The binder covered a mixed surface on a putative transcriptional regulator with a helix-turn-helix domain from Desulfobacter postgatei. A largely hydrophobic loop lay at its centre, between an acidic helix and a region of strands and loops bearing an exposed tryptophan. The target sequence may represent only one domain of the protein.

Target sequence: MPDDIAELFAAPEGKTLEFKRDLSSMKQIMKTVVAFANTAGGKLIIGKDDDGRVFGVEDPLLAEEKLSNAIADSIMPLIMPDIEIISWEGRPLILIRVVHWPGPFYIKSQGPLEGTYIRLGSTNRKAGPEFIAEIERMHKNKSFDQLPCPAFDIEALDIPFLQTR

Starting minibinder, 79 residues: MSAEQEEELRELLRQFLEQFEQQFPDDPRVLELIERLRRLPIEDVAEELSRAEEKIFRSRRIRRFLRVAARRLEQIARQ

Computed backbone of the complex, before any changes:
Amino acid sequence: MPDDIAELFAAPEGKTLEFKRDLSSMKQIMKTVVAFANTAGGKLIIGKDDDGRVFGVEDPLLAEEKLSNAIADSIMPLIMPDIEIISWEGRPLILIRVVHWPGPFYIKSQGPLEGTYIRLGSTNRKAGPEFIAEIERMHKNKSFDQLPCPAFDIEALDIPFLQTR
Amino acid sequence: MSAEQEEELRELLRQFLEQFEQQFPDDPRVLELIERLRRLPIEDVAEELSRAEEKIFRSRRIRRFLRVAARRLEQIARQ
């Protein structure tokens, strides 16, 4: 919705929001996507800085394609890109939406121990082994904790469906 | 295609469909396509994703999603 765009542009960077001027640092953009996915989700806007200056994106269709491929190819497990070209004051920008999923997500080329990032405030931090193990434990416990009791055979029609996520 | 590749492709498809529904939860055509893709032989899925992208959906977000999914399935199949 248009109201969401105006609110996003007025807000400072934080746990769920980051601005990037352009695509010059694709590696940092991918770290942010990973960090958002591992933590609370978020939105990344390309074409604006945190000071409120709007630069726009020169070739937004090419940028969208590059970002889509990088997200789908550079991150494990799979994150399907959710990217939109938006217009602000006649300039095209890119909005990347990232949903929090059970992880851990990591930069493929760095591996799971070195490539897992989390969001702390407005920064991306490499997650240590203890935190990675905690994410993995929450992933498995979430699936286990969500299983209904199998003693109800008639109502068990929903059990496999409810557990698959 | 080997049995190992087929298993990897089916797991990738499961991840695609989960995220497809999450990103577009209220589009009945998305839900219909998900159901259809679950019934297809895995070797036919990439072609159906491409067909749906070209012929069913006009939304750039949905079309991009389908294009990426098809590409990723084809990359795994070529390993």

Both the structures and the changes in binding came from computation, and none was measured. Binder helix 1 lay across target L78, M80, V99 and W101. Binder helix 4 also met target M80, and its arginines paired with target E64, D73 and D82. Each mutant was made from the baseline, the best design up to that point, and compared with it. All mutations were in the binder.

## Mutant 1: F65W

Predicted affinity fell sharply with F65W. In helix 4, the phenylalanine had rested against target M80. The tryptophan kept that contact, reached target P81 and hydrogen-bonded to its backbone. Elsewhere, binder F16 lost target L78, binder Q23 lost its hydrogen bond to the target M80 backbone, and binder R72 came near the similarly charged target K108. These changes may have outweighed the local gain. The starting design remained the baseline.

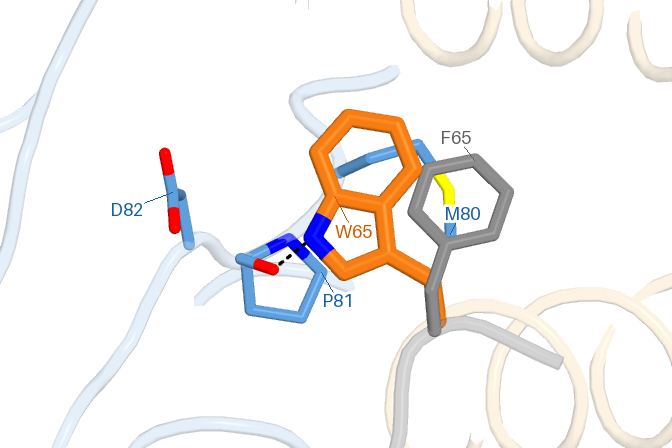
F65W beside target M80, P81 and D82, with the old side chain in gray, the new one in orange and target residues in blue. The close-ups each come from a single predicted structure, whose polar contacts are dashed; the description keeps to bonds found in a majority of the models.

## Mutant 2: Q22Y and R72L

The mutant carrying Q22Y and R72L came out ahead in the prediction. At position 22 in helix 1, tyrosine retained the glutamine's contacts with target V99 and W101 and extended to P148, a nonpolar patch that plausibly suited a ring. In helix 4, R72 had formed a salt bridge with target D73 and a hydrogen bond to the target A72 backbone, whereas leucine only grazed the surface. Those polar interactions were evidently dispensable here, although neither mutation could be credited alone. Both entered the baseline.

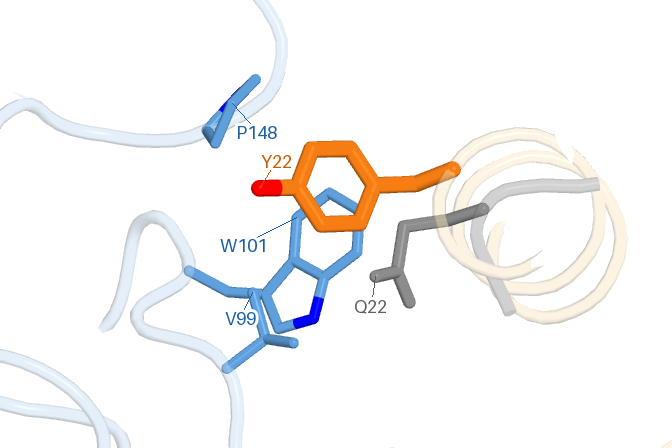
Q22Y with target V99, W101 and P148.

## Mutant 3: Y22F and Q23M

Y22F with Q23M left predicted affinity essentially unchanged. Phenylalanine met the same target residues as tyrosine, suggesting that the hydroxyl contributed little. The neighbouring Q23 had only skimmed target D82 and V99, and methionine settled against V99 without evident benefit. The baseline was retained.

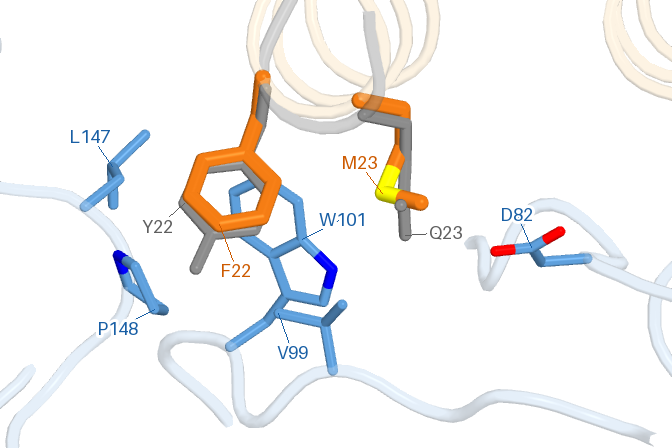
Y22F and Q23M near target D82, V99, W101 and P148.

## Mutant 4: E32A

E32A made no appreciable difference to the prediction. This position in helix 2 had no persistent contact with the target as either glutamate or alanine, which probably explained why its charge mattered so little. The mutation was not kept.

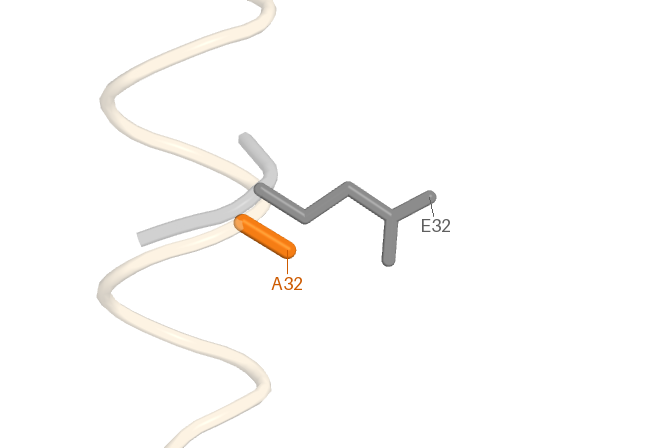
E32A, with no target residue close enough to be drawn.

## Mutant 5: R61Y and R64G

R61Y together with R64G came out far behind in the prediction. In the baseline, binder R61 formed a salt bridge with target D82, while binder R64 paired with target E64 and hydrogen-bonded to target S68. The mutant could not be placed reliably on the target, so its contacts were unknown. Removing these positive charges from an acidic surface was a likely cause, and glycine may also have destabilized helix 4. Both mutations were discarded.

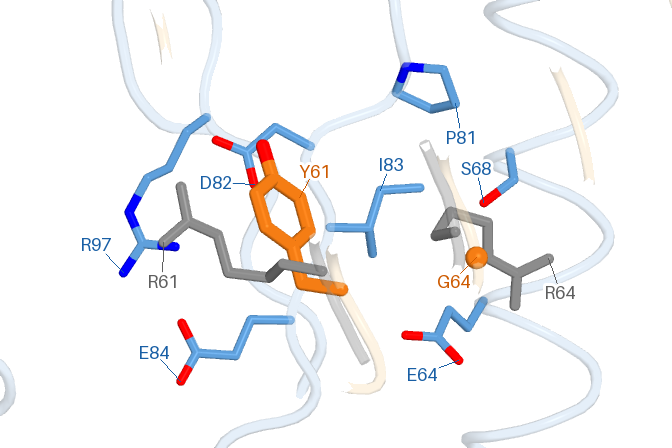
R61Y and R64G laid onto the baseline's pose, near target E64, S68, D82 and R97.

## Mutant 6: E18L and L72F

With E18L and L72F, predicted affinity fell. Leucine at position 18 in helix 1 lay against target W101, as glutamate had. At position 72, phenylalanine turned a glancing approach into contact with target A72, M76, P77 and L78. The pose shifted, however, and binder L12 and Q15 lost their hold on target L78, although binder F16 regained it. The bulky ring may have displaced the binder, but it was not tested alone. The baseline stood.

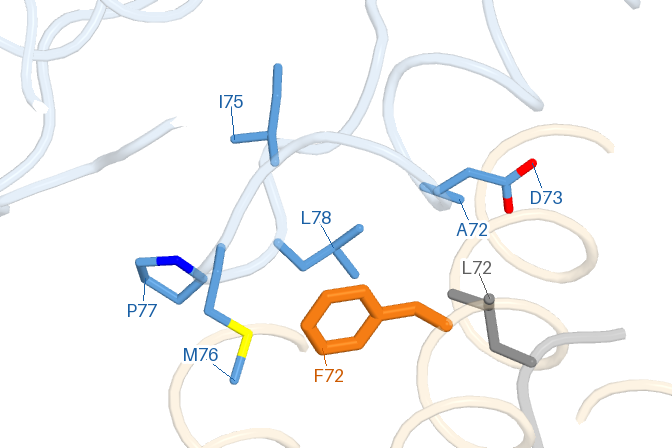
L72F against target A72, M76, P77 and L78.

## Mutant 7: E18Q and R71M

Combining E18Q and R71M put the design behind in the prediction. Glutamine preserved the contact with target W101 and added a hydrogen bond to the target Q146 backbone. In helix 4, R71 had hydrogen-bonded to target N69 and paired with target D73, and methionine, able to do neither, merely brushed the surface. The loss of these polar interactions seemed the likelier explanation. Neither mutation was adopted.

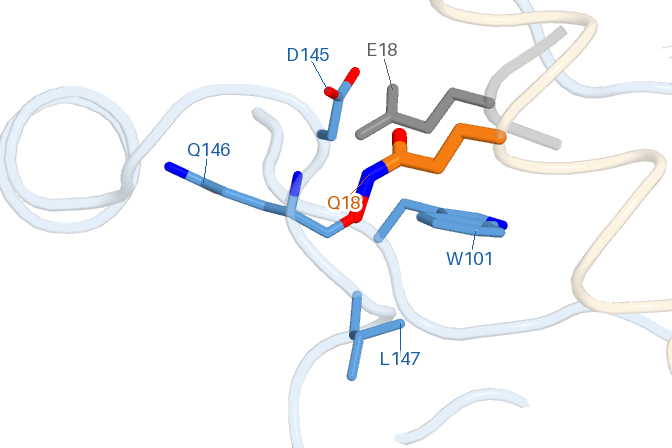
E18Q beside target W101, Q146 and L147.

## Mutant 8: R61K and V68I

Predicted affinity rose with R61K and V68I. Like arginine, lysine formed a salt bridge with target D82 and sat near the positive target R97. At binder position 68 in helix 4, valine had touched target M80 and P81, and the slightly larger isoleucine also reached target S68 and A72. Fuller packing between the target's helix and loop was a plausible source of the gain, though the mutations were not separated. This mutant became the baseline.

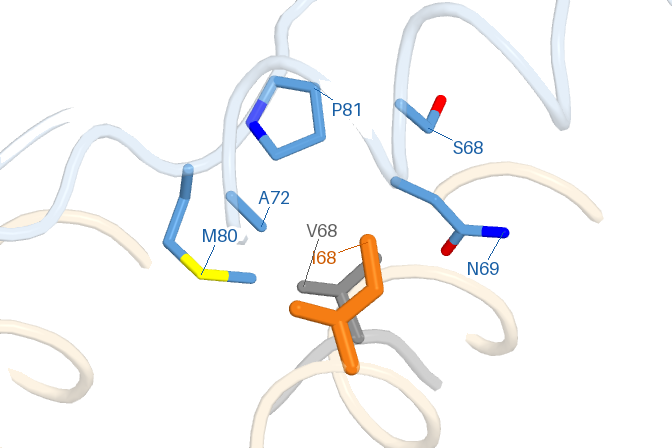
V68I among target S68, A72, M80 and P81.

## Mutant 9: S59D

The prediction for S59D was about level with the baseline. Neither serine nor aspartate in this binder loop engaged the target consistently, so the added charge apparently had little to act on. Serine was retained.

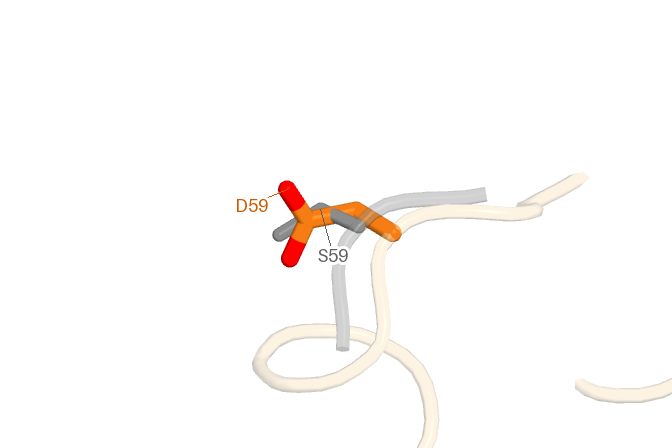
S59D, with no target residue within drawing range.

## Mutant 10: F65W

Made on the updated baseline, F65W came out ahead in the prediction and was carried forward. As in mutant 1, tryptophan added contact with target P81 to the existing one with M80, and it donated a hydrogen bond to the P81 backbone, which phenylalanine cannot do. Binder Q23 also gained a hydrogen bond to target D82.

The same local contacts had thus accompanied opposite outcomes, implicating the rest of the binder. With leucine at binder position 72, the earlier repulsion between binder R72 and target K108 could not arise. That was only one possible explanation, since positions 22, 61 and 68 had changed too.

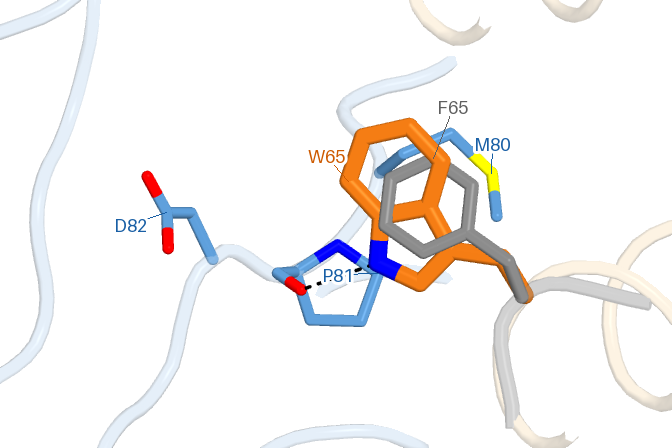
F65W beside target M80, P81 and D82.

## Mutant 11: Y22E and W65M

Y22E and W65M produced a large fall in predicted affinity. Glutamate touched target W101 but lost V99 and P148. Methionine kept target M80 but gave up both the packing and the backbone hydrogen bond at P81. Binder Q15 and Q19 also lost packing against the target's central loop. Replacing both rings probably weakened the nonpolar core of the interface, in shares that could not be determined. The baseline was unchanged.

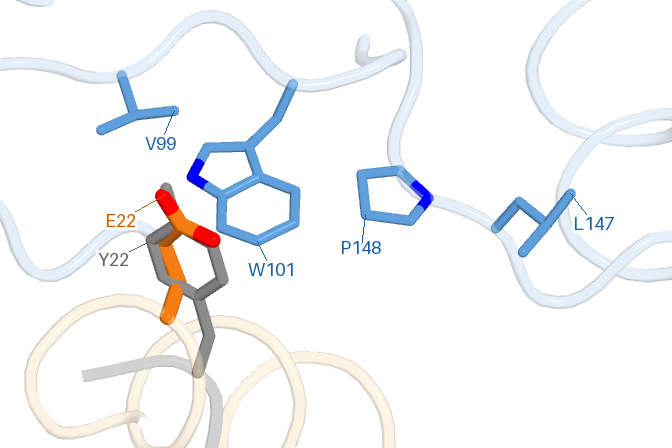
Y22E near target V99, W101 and P148.

## Mutant 12: R64K and R71N

Predicted affinity dropped when R64K was combined with R71N. Lysine maintained the salt bridges from binder position 64 to target E64 and E65, but lacked arginine's packing against target E64 and S68. The short, neutral asparagine at position 71 made no lasting contact, forfeiting target N69 and D73. Either loss could have contributed, and both arginines were kept.

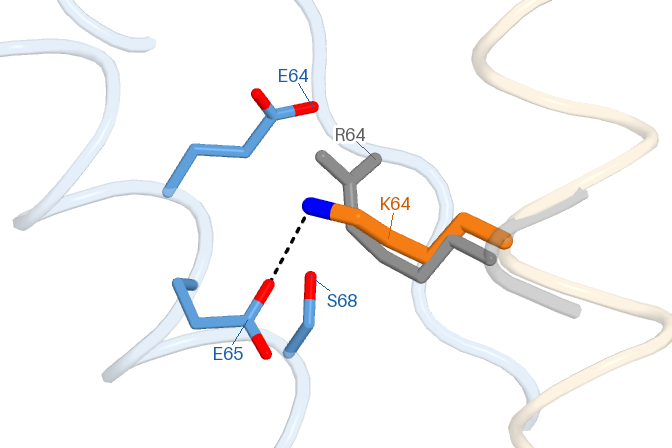
R64K facing target E64, E65 and S68.

## Mutant 13: R67N and R71E

The R67N and R71E mutant finished behind the baseline in the prediction and was dropped. R67 in helix 4 had only grazed target E65, and asparagine made no regular contact. Glutamate at position 71 lost the interactions with target N69 and D73 and brought negative charge toward an acidic helix. Binder R64 also lost its salt bridge with target E65. Every replacement of R71 had now accompanied a fall, suggesting that it mattered, although each came with another mutation.

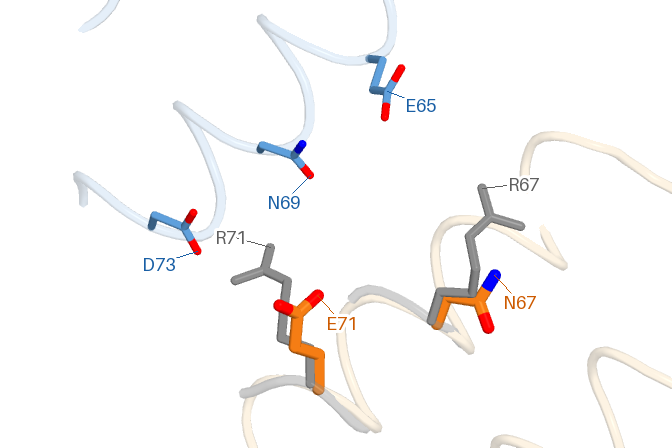
R67N and R71E opposite target E65, N69 and D73.

## Mutant 14: E18V

With E18V, predicted affinity held roughly steady. Glutamate had touched target W101 and L147, while valine touched W101 and Q146. Every residue tried here reached W101, and the charge appeared unnecessary. This tolerance hinted that the partner mutations caused the losses in mutants 6 and 7. E18 stayed in the baseline.

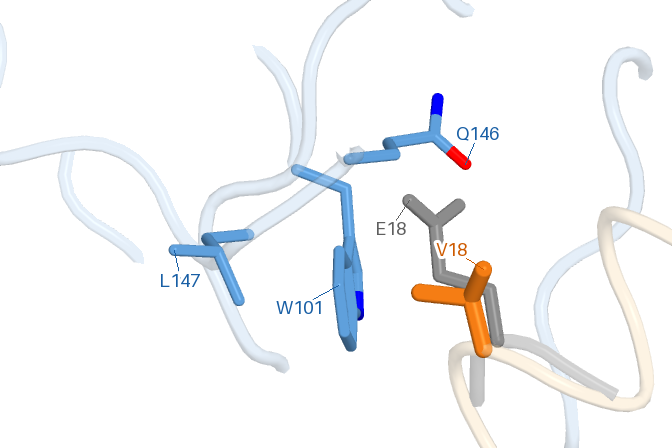
E18V next to target W101, Q146 and L147.

## Mutant 15: F16M and Y22V

F16M and Y22V together came out about even in the prediction and were not adopted. At position 16 in helix 1, methionine kept the phenylalanine's contact with target M80 and added L78. Valine at position 22 retained target W101 but lost V99 and P148. Gains elsewhere may have compensated, or the ring may have mattered less than its contacts suggested.

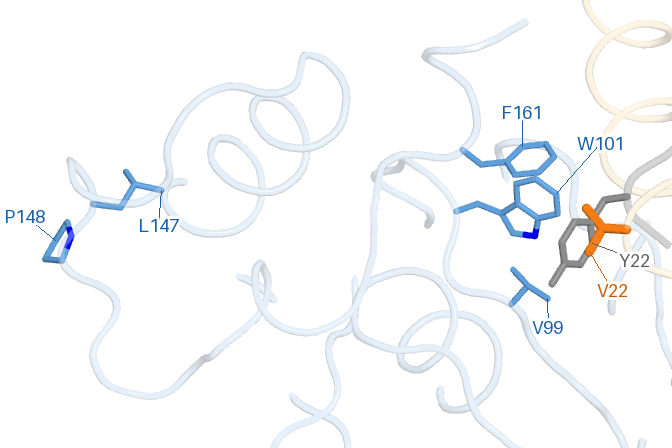
Y22V near target V99, W101 and P148.

## Final design

The best design was mutant 10, carrying Q22Y, R61K, F65W, V68I and R72L. Its predicted affinity was far above that of the starting design, and its interface was modelled with confidence.

Final sequence: MSAEQEEELRELLRQFLEQFEYQFPDDPRVLELIERLRRLPIEDVAEELSRAEEKIFRSRKIRRWLRIAARLLEQIARQ

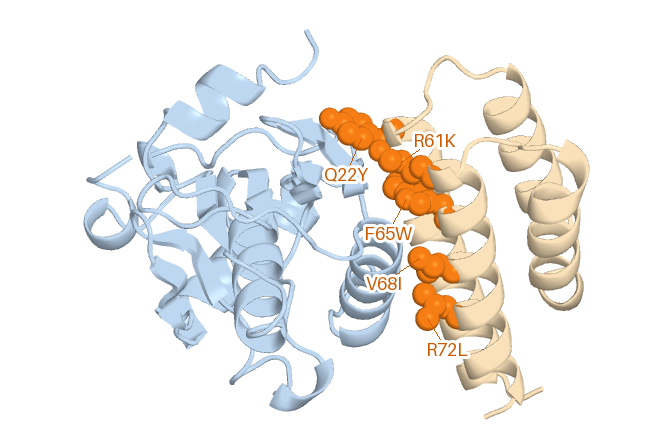
The final complex, with the target in pale blue, the binder in pale orange and side chains that differ from the start as orange spheres.

The predictions favored close packing around the target loop from L78 to P81. Binder L12, Q15, F16 and Q19 covered target L78 and M80, with the glutamines hydrogen-bonding to the backbone, though of these only F16 was varied. Isoleucine suited binder position 68, and tryptophan suited position 65, but only in the later background. Binder position 22, facing target W101, accepted tyrosine, phenylalanine or, alongside F16M, valine.

Around this core, the predictions favored positive side chains facing the target's acids: lysine or arginine at binder position 61 for target D82, arginine at 64 for target E64 and E65, and arginine at 71 for target D73, with N69 as a hydrogen-bond partner. Changes at binder positions 18, 32 and 59 alone offered little. The paired mutants argued against removing those positive charges, placing a bulky ring at binder position 72, or exchanging the rings at 22 and 65 for glutamate and methionine.